A minibinder against hydroxymyristoyl-ACP dehydratase

The target is a hydroxymyristoyl-ACP dehydratase from Gammaproteobacteria, possibly a single domain of the protein. The binder has 70 residues. All structures and reported effects come from computer prediction, and none is measured.

Target sequence: MQTLIQSTIRHIGAGHPSLPGHFPGHPVVPGVVILDQVAAVAHAHGLGPVEALPQVKFLAPLGPETAFRVEIDPPGHGGRQAFRVLAADGEAPVTFCAGQLITTHDTADA

Starting binder: SPPRRLRINVTFDPGVSLRYLIDQFRDDANLLLDLGPPVRRIVEPEPNGARITLEFESGSILEVLLEREQ

The predicted pose of the binder on its target:
């Protein structure tokens, strides 16, 4: 049984190329960039490429320079792994995004 | 690497703008490692939201279903 994956502290820099056009005067990290962070954390911890995100909910806007962590649970029912993107400060962290992911397995496919 | 097909199902609360969410999946965003910018973007209405299809030069496809939560 795999254990909980917890990333190191991460942030999206104020100069990130996705920020222009999202929204003049109100920079918000696009949801797809947040999901790219989740996929990168999965990869860094030995999971295969993300194959599906069967459930995603964006719960709070994430600003540039805001510290966050990604957590990914061990596989549960149907091989789905719950994940969350949490503020990395404070005792009761704000959740920016939560959902479920499925990765490509290294198991023989035959 | 072979072309990939990735499906994302997003639910959203009634107070969240559908247009805002559609813009989260534009052609200038980096997507899920190694996809690069898409070459085609299709937005289709759905009864409870929208479906966005992004096609990439590699032949990979990202499909995003946006559904309003009740």
């Amino acid at each position: 049984m795999q254990t909980l994956i917890q990333s190191t502290i991460r942030h999206i820099g104020a100069g990130h190329p996705s920020l222009p056009g999202h929204f003049p005067g109100h920079p918000v990290v696009p949801g797809v960039v947040i999901l790219d962070q989740v996929a990168a954390v999965a990869h860094a911890h030995g999971l295969g490429p993300v194959e599906a995100l069967p459930q995603v909910k964006f719960l709070a806007p994430l600003g540039p320079e805001t510290a966050f962590r990604v957590e990914i649970d061990p596989p549960g029912h149907g091989g789905r792994q719950a994940f969350r993107v949490l503020a990395a400060d404070g005792e009761a962290p704000v959740t920016f995004c939560a959902g479920q992911l499925i990765t490509t397995h290294d198991t023989a496919d035959a | 690497s072979p072309p990939r097909r990735l499906r994302i199902n997003v639910t959203f609360d009634p107070g969240v703008s559908l247009r805002y969410l559609i813009d989260q999946f534009r052609d200038d965003a980096n997507l899920l490692l190694d996809l690069g910018p898409p070459v085609r973007r299709i937005v289709e209405p759905e009864p409870n939201g929208a479906r966005i299809t992004l096609e990439f030069e590699s032949g990979s496809i990202l499909e995003v279903l946006l559904e309003r939560e009740q």

The site on the target comprises a strand region from Glu51 to Phe58, the adjoining Pro49 and Val50, a helix bearing Gly31, Val32, Val33, Leu35 and Asp36, and a loop bearing His22, Phe23, Val28 and Pro30. The binder's first strand pairs with the target's strand, while its first helix lies against the target's helix and loop. Each round makes one or more swaps in the parent sequence, the best design up to that point, and is judged against it.

Round 1 puts valine in place of Arg4 and isoleucine in place of Phe25, and this binder is predicted to underperform the parent sequence by a wide margin. Arg4, on the binder's strand, hydrogen bonds to the backbone of target Val50, and valine keeps no stable contact. Phe25, on the helix, rests against target Val32, which the smaller isoleucine only grazes. Either loss could be responsible.

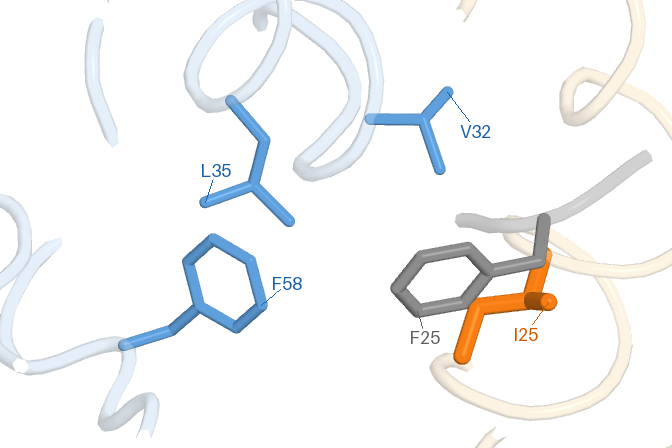
Isoleucine (new side chain, orange) in place of Phe25 (old side chain, gray), with target Val32, Leu35 and Phe58 in blue. The close-ups each come from a single predicted structure, whose polar contacts are dashed; the text goes by what most predictions agree on, which may be fewer bonds.

Round 2 evaluates histidine in place of Ile8 with aspartate in place of Glu69, and the result is modelled as a far looser binder. No reliable bound arrangement emerges, so the new contacts are unknown. In the parent, Ile8 sits among target Leu35, Leu53 and Val56, and Glu69 forms a salt bridge with target Lys57. A polar ring may suit that greasy patch poorly, and the shorter acid may not reach the lysine.

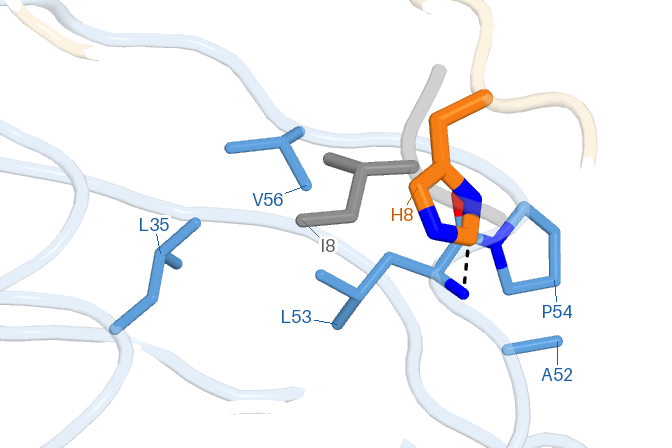
Histidine in place of Ile8, with target Leu35, Leu53 and Val56.

In round 3, asparagine in place of Asp28 has an unfavorable predicted effect on binding. The aspartate, on the binder's helix, has no lasting contact, while the neutral amide settles against target Val32. Elsewhere, binder Val10 leaves target Val56, and the backbone of binder Leu32 loses its hydrogen bond to target Asp36. These losses may outweigh the gain.

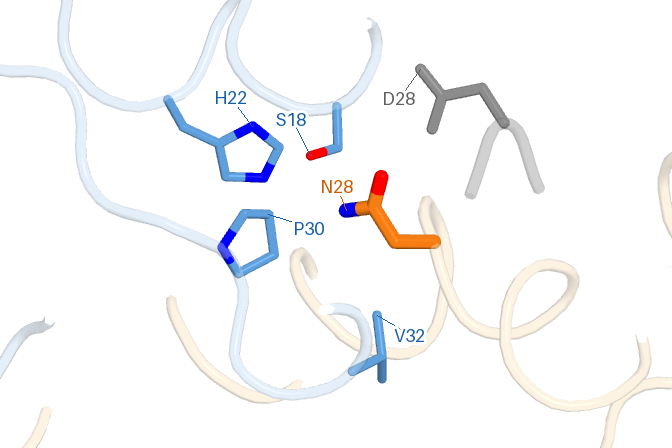
Asparagine in place of Asp28, the old binder overlaid on the new pose, with target Ser18, His22, Pro30 and Val32.

Round 4 has glutamate in place of Leu6, a swap computed to hurt binding badly. Leucine lies against target Val50, Glu51 and Ala52, but glutamate holds none of them, and the binder shifts. Binder Arg7 and Asn9 lose their backbone pairing with target Leu53, while binder Thr11 and Asp13 pair with target Phe58. The nonpolar side chain seems to hold this end of the strand in position.

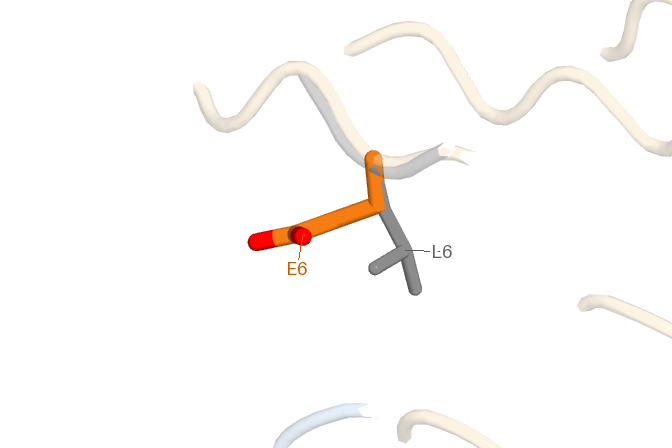
Glutamate in place of Leu6, with the old binder overlaid on the new pose and no target residue near enough to draw.

Round 5 tries serine in place of Arg4 and isoleucine in place of Leu33, and binding drops, per the model. Serine loses the arginine's hydrogen bond to target Val50. Isoleucine brushes target Asp36, but neighboring binder Leu32 gives up its backbone bond to that residue. Both replacements of Arg4 so far accompany a predicted decline, which suggests its reach is useful, though neither is tested alone.

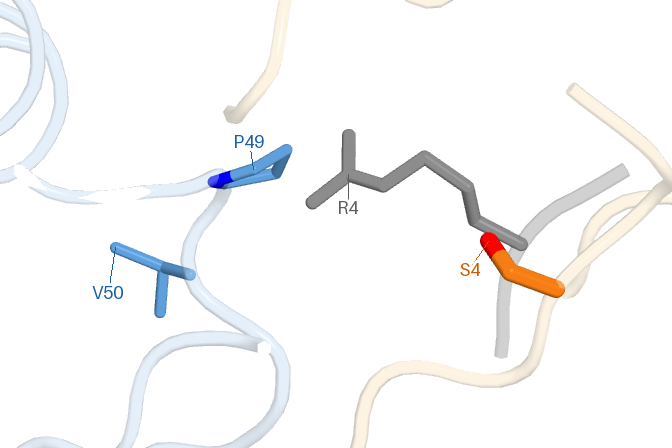
Serine in place of Arg4, with target Pro49 and Val50.

In round 6, glutamate in place of Leu6 and tryptophan in place of Phe25 greatly weaken predicted binding. The model cannot place this binder with confidence. Glutamate alone is already very costly in round 4, so little can be learned about whether a larger ring fits beside target Val32.

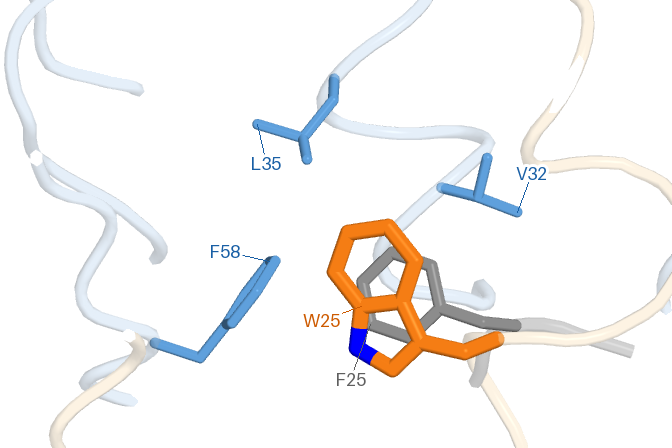
Tryptophan in place of Phe25, with target Val32, Leu35 and Phe58.

The round 7 binder carries tryptophan in place of Thr11 and tyrosine in place of Gln24, and is expected to fall far short of the parent sequence. Its position on the target is uncertain. In the parent, Thr11 pairs through its backbone with target Val56, while Gln24 fits against target Pro30 and Gly31 and hydrogen bonds to the glycine's backbone. A bulky ring might spoil that close fit, but either swap could be the cause.

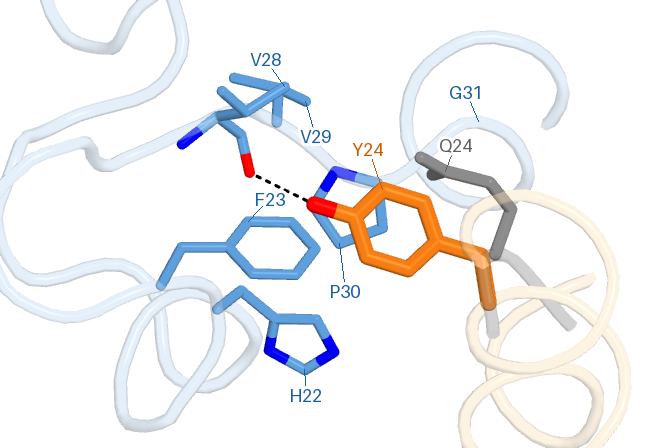
Tyrosine in place of Gln24, with target His22, Phe23, Pro30 and Gly31.

Round 8 evaluates glutamine in place of Asn9, and the binder is predicted to be about as tight as the parent sequence. Both residues pair with target Leu53 and Val56 and lean on target Pro54. The hydrogen bonds belong to the backbone, which probably explains why a longer amide is tolerated.

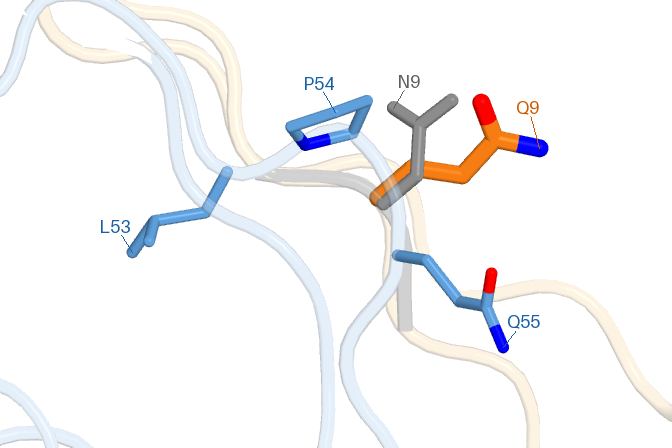
Glutamine in place of Asn9, with target Leu53, Pro54 and Gln55.

For round 9, with isoleucine in place of Val10 and leucine in place of Asn30, the computed effect is unfavorable. Isoleucine keeps the valine's contacts with target Val56 and Phe58. On the helix, Asn30 skims target Asp36, whereas leucine meets target Val32, and binder Leu33 gains target Ala39. The contacts do not explain the decline.

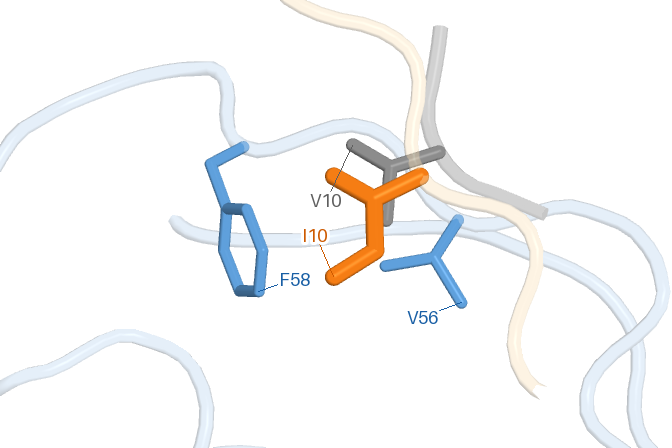
Isoleucine in place of Val10, with target Val56 and Phe58.

Round 10 combines glutamate in place of Val16 with lysine in place of Tyr20, and the pair is predicted to help binding. In the binder's loop, Glu16 lightly touches target Phe58, where valine has no regular contact. Lysine loses the tyrosine's contact with target Phe23, while binder Arg26 gains a hydrogen bond to the backbone of target Pro20. That bond may contribute, but neither swap can be credited alone. This design becomes the parent sequence.

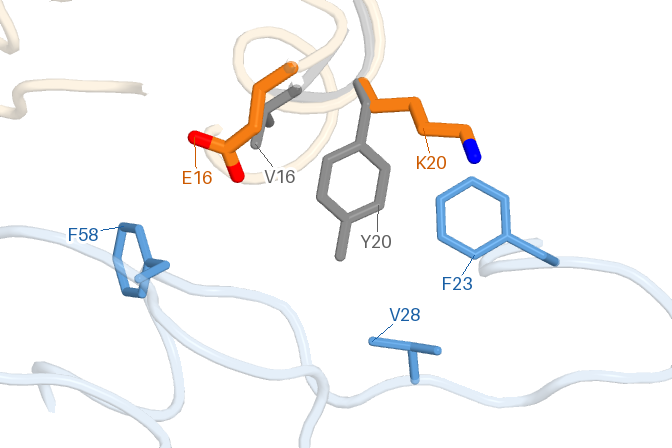
Lysine in place of Tyr20 and glutamate in place of Val16, with target Phe23, Val28 and Phe58.

Round 11 tries serine in place of Leu21 and valine in place of Ala29, and modelled binding holds roughly steady. Serine drops a faint contact with target Phe58, and position 29 trades target Val32 for Ser18. Binder Arg26 gains target Pro30, and binder Leu33 makes a backbone hydrogen bond to target Asp36. Gains and losses on the helix may balance, and neither swap is kept.

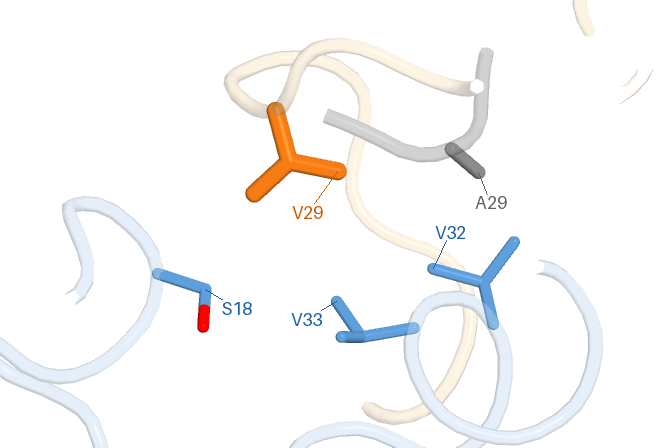
Valine in place of Ala29, the old binder overlaid on the new pose, with target Ser18, Val32 and Val33.

In round 12, tyrosine in place of Glu16 weakens predicted binding. The ring finds no steady partner, even with target Phe58 nearby, and binder Arg26 loses its hold on target Pro20 and His22. Glutamate's own contact is so light that its advantage may be indirect.

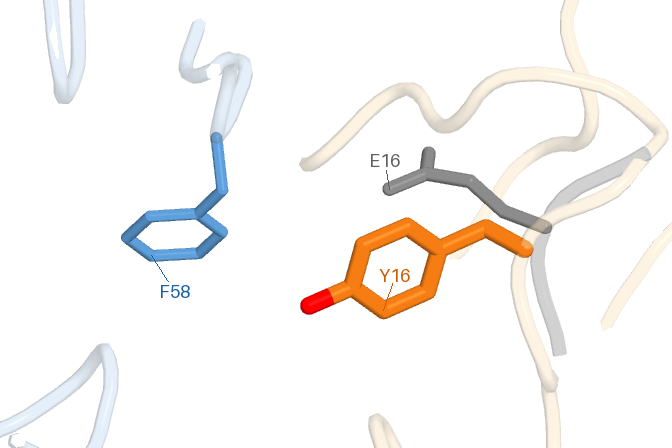
Tyrosine in place of Glu16, with target Phe58.

The round 13 binder, carrying isoleucine in place of Arg5 and aspartate in place of Glu16, about matches the parent sequence in predicted binding. Position 5 only grazes target Glu51 with either side chain, and aspartate has no stable contact. Binder Arg26 again loses its partners and binder Ala29 leaves target Val32, while binder Leu31 and Leu33 gain target Ser18 and Asp36, respectively. The Arg26 contacts therefore look dispensable, and an acid at position 16 may matter more than touching Phe58. The parent sequence stays.

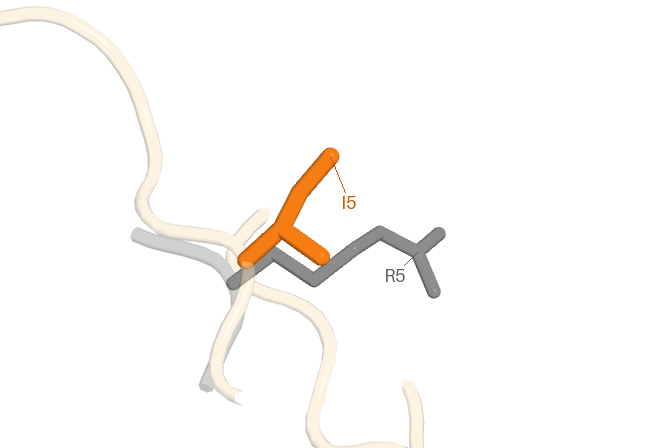
Isoleucine in place of Arg5, with no target residue near enough to draw.

Round 14 evaluates glutamine in place of Leu6, and the binder is computed to be much looser. Glutamine hydrogen bonds to the backbone of target Val50 and still meets Glu51, but no longer nestles against Val50 and Ala52. Farther off, the salt bridge from binder Asp13 to target Lys57 disappears, as does the contact of binder Gln24 with target Gly31. Since a neutral amide fares poorly, as glutamate does, the likely problem is the loss of hydrophobic packing more than charge.

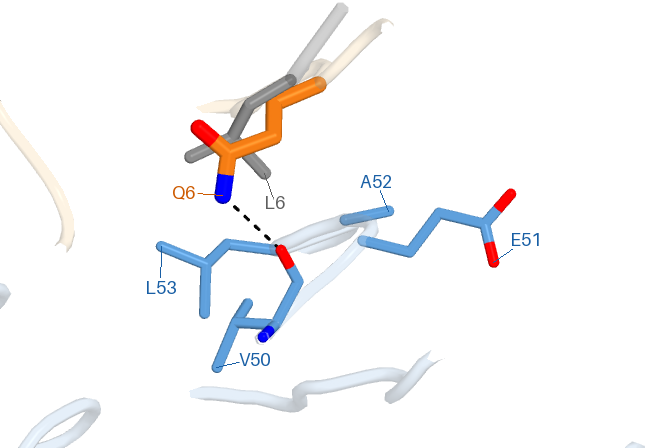
Glutamine in place of Leu6, with target Val50, Glu51, Ala52 and Leu53.

Round 15 returns to asparagine in place of Asp28, now alongside Glu16 and Lys20, and the predicted effect is favorable. The aspartate here skims target Ser18 and His22, while asparagine again lies against Val32, a nonpolar neighbor that plausibly suits an uncharged group. Binder Ile8 loses target Leu35 and binder Arg26 loses target Pro20 and His22, but the losses of round 3 do not recur. The same swap thus has opposite predicted effects in two parents, for reasons the contacts only partly explain. This design becomes the parent sequence.

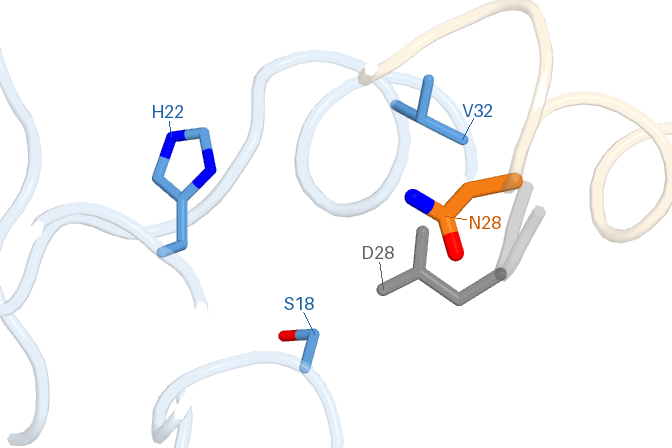
Asparagine in place of Asp28, with target Ser18, His22 and Val32.

Round 16 pairs histidine in place of Arg5 with tyrosine in place of Lys20, and the combination is modelled to help binding. Histidine, like arginine, only brushes target Glu51. Lysine in this parent lies against target Phe23, and the restored tyrosine covers both Phe23 and His22. Contact between aromatic rings is a plausible source of the gain, though the swaps are not separated and round 10 improves while removing this tyrosine. Both swaps are kept.

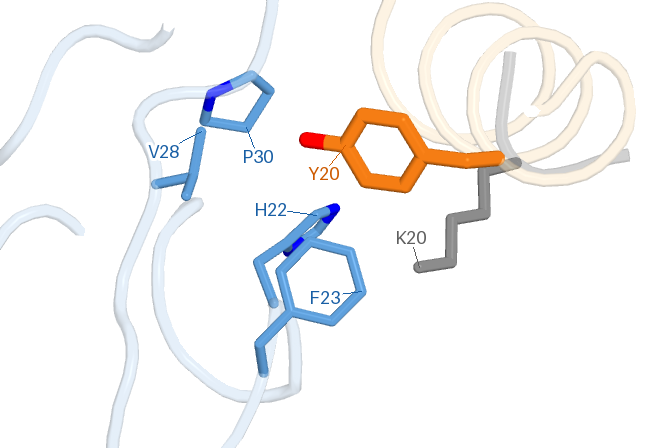
Tyrosine in place of Lys20, with target His22, Phe23, Val28 and Pro30.

The round 16 design is the best overall, with a confidently modelled interface and far better predicted binding than the start. It differs from the start by histidine in place of Arg5, glutamate in place of Val16 and asparagine in place of Asp28.

Final binder: SPPRHLRINVTFDPGESLRYLIDQFRDNANLLLDLGPPVRRIVEPEPNGARITLEFESGSILEVLLEREQ

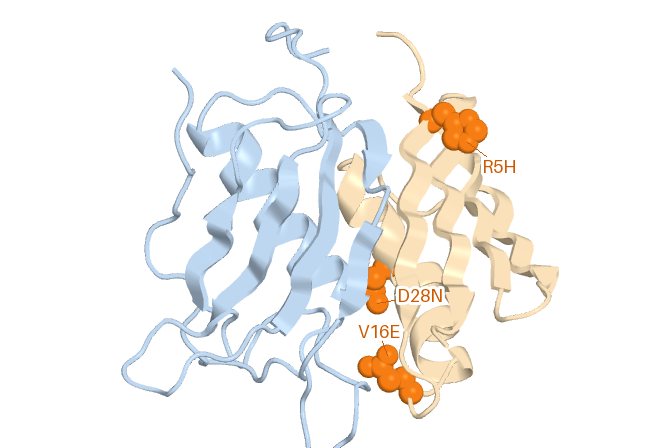
The whole final complex, with the target pale blue, the binder pale orange and the side chains that differ from the start as orange spheres.

Against this target, the predictions favor a binder strand that pairs with target Leu53 and Val56 and presents nonpolar side chains at positions 6, 8 and 10. The clearest preference is for leucine at 6, against target Val50 to Ala52, where glutamate and glutamine are both to be avoided. Position 9 accepts either amide. The best design also keeps Arg4 reaching the backbone of target Val50, and Asp13 and Glu69 beside target Lys57, though none is tested alone.

On the binder's helix, the favored arrangement has Tyr20 against target His22 and Phe23, Gln24 at target Gly31, and Phe25 and Leu32 covering target Val32 and Leu35. In the loop, glutamate at 16 is preferred to tyrosine, and asparagine at 28 is favored only in the parent that carries Glu16 and Lys20. Paired swaps argue more tentatively against a polar ring at 8, bulky rings at 11 and 24, and smaller side chains at 4 and 25. Added contacts alone do not assure better predicted binding, so each swap is best judged in the sequence that will carry it.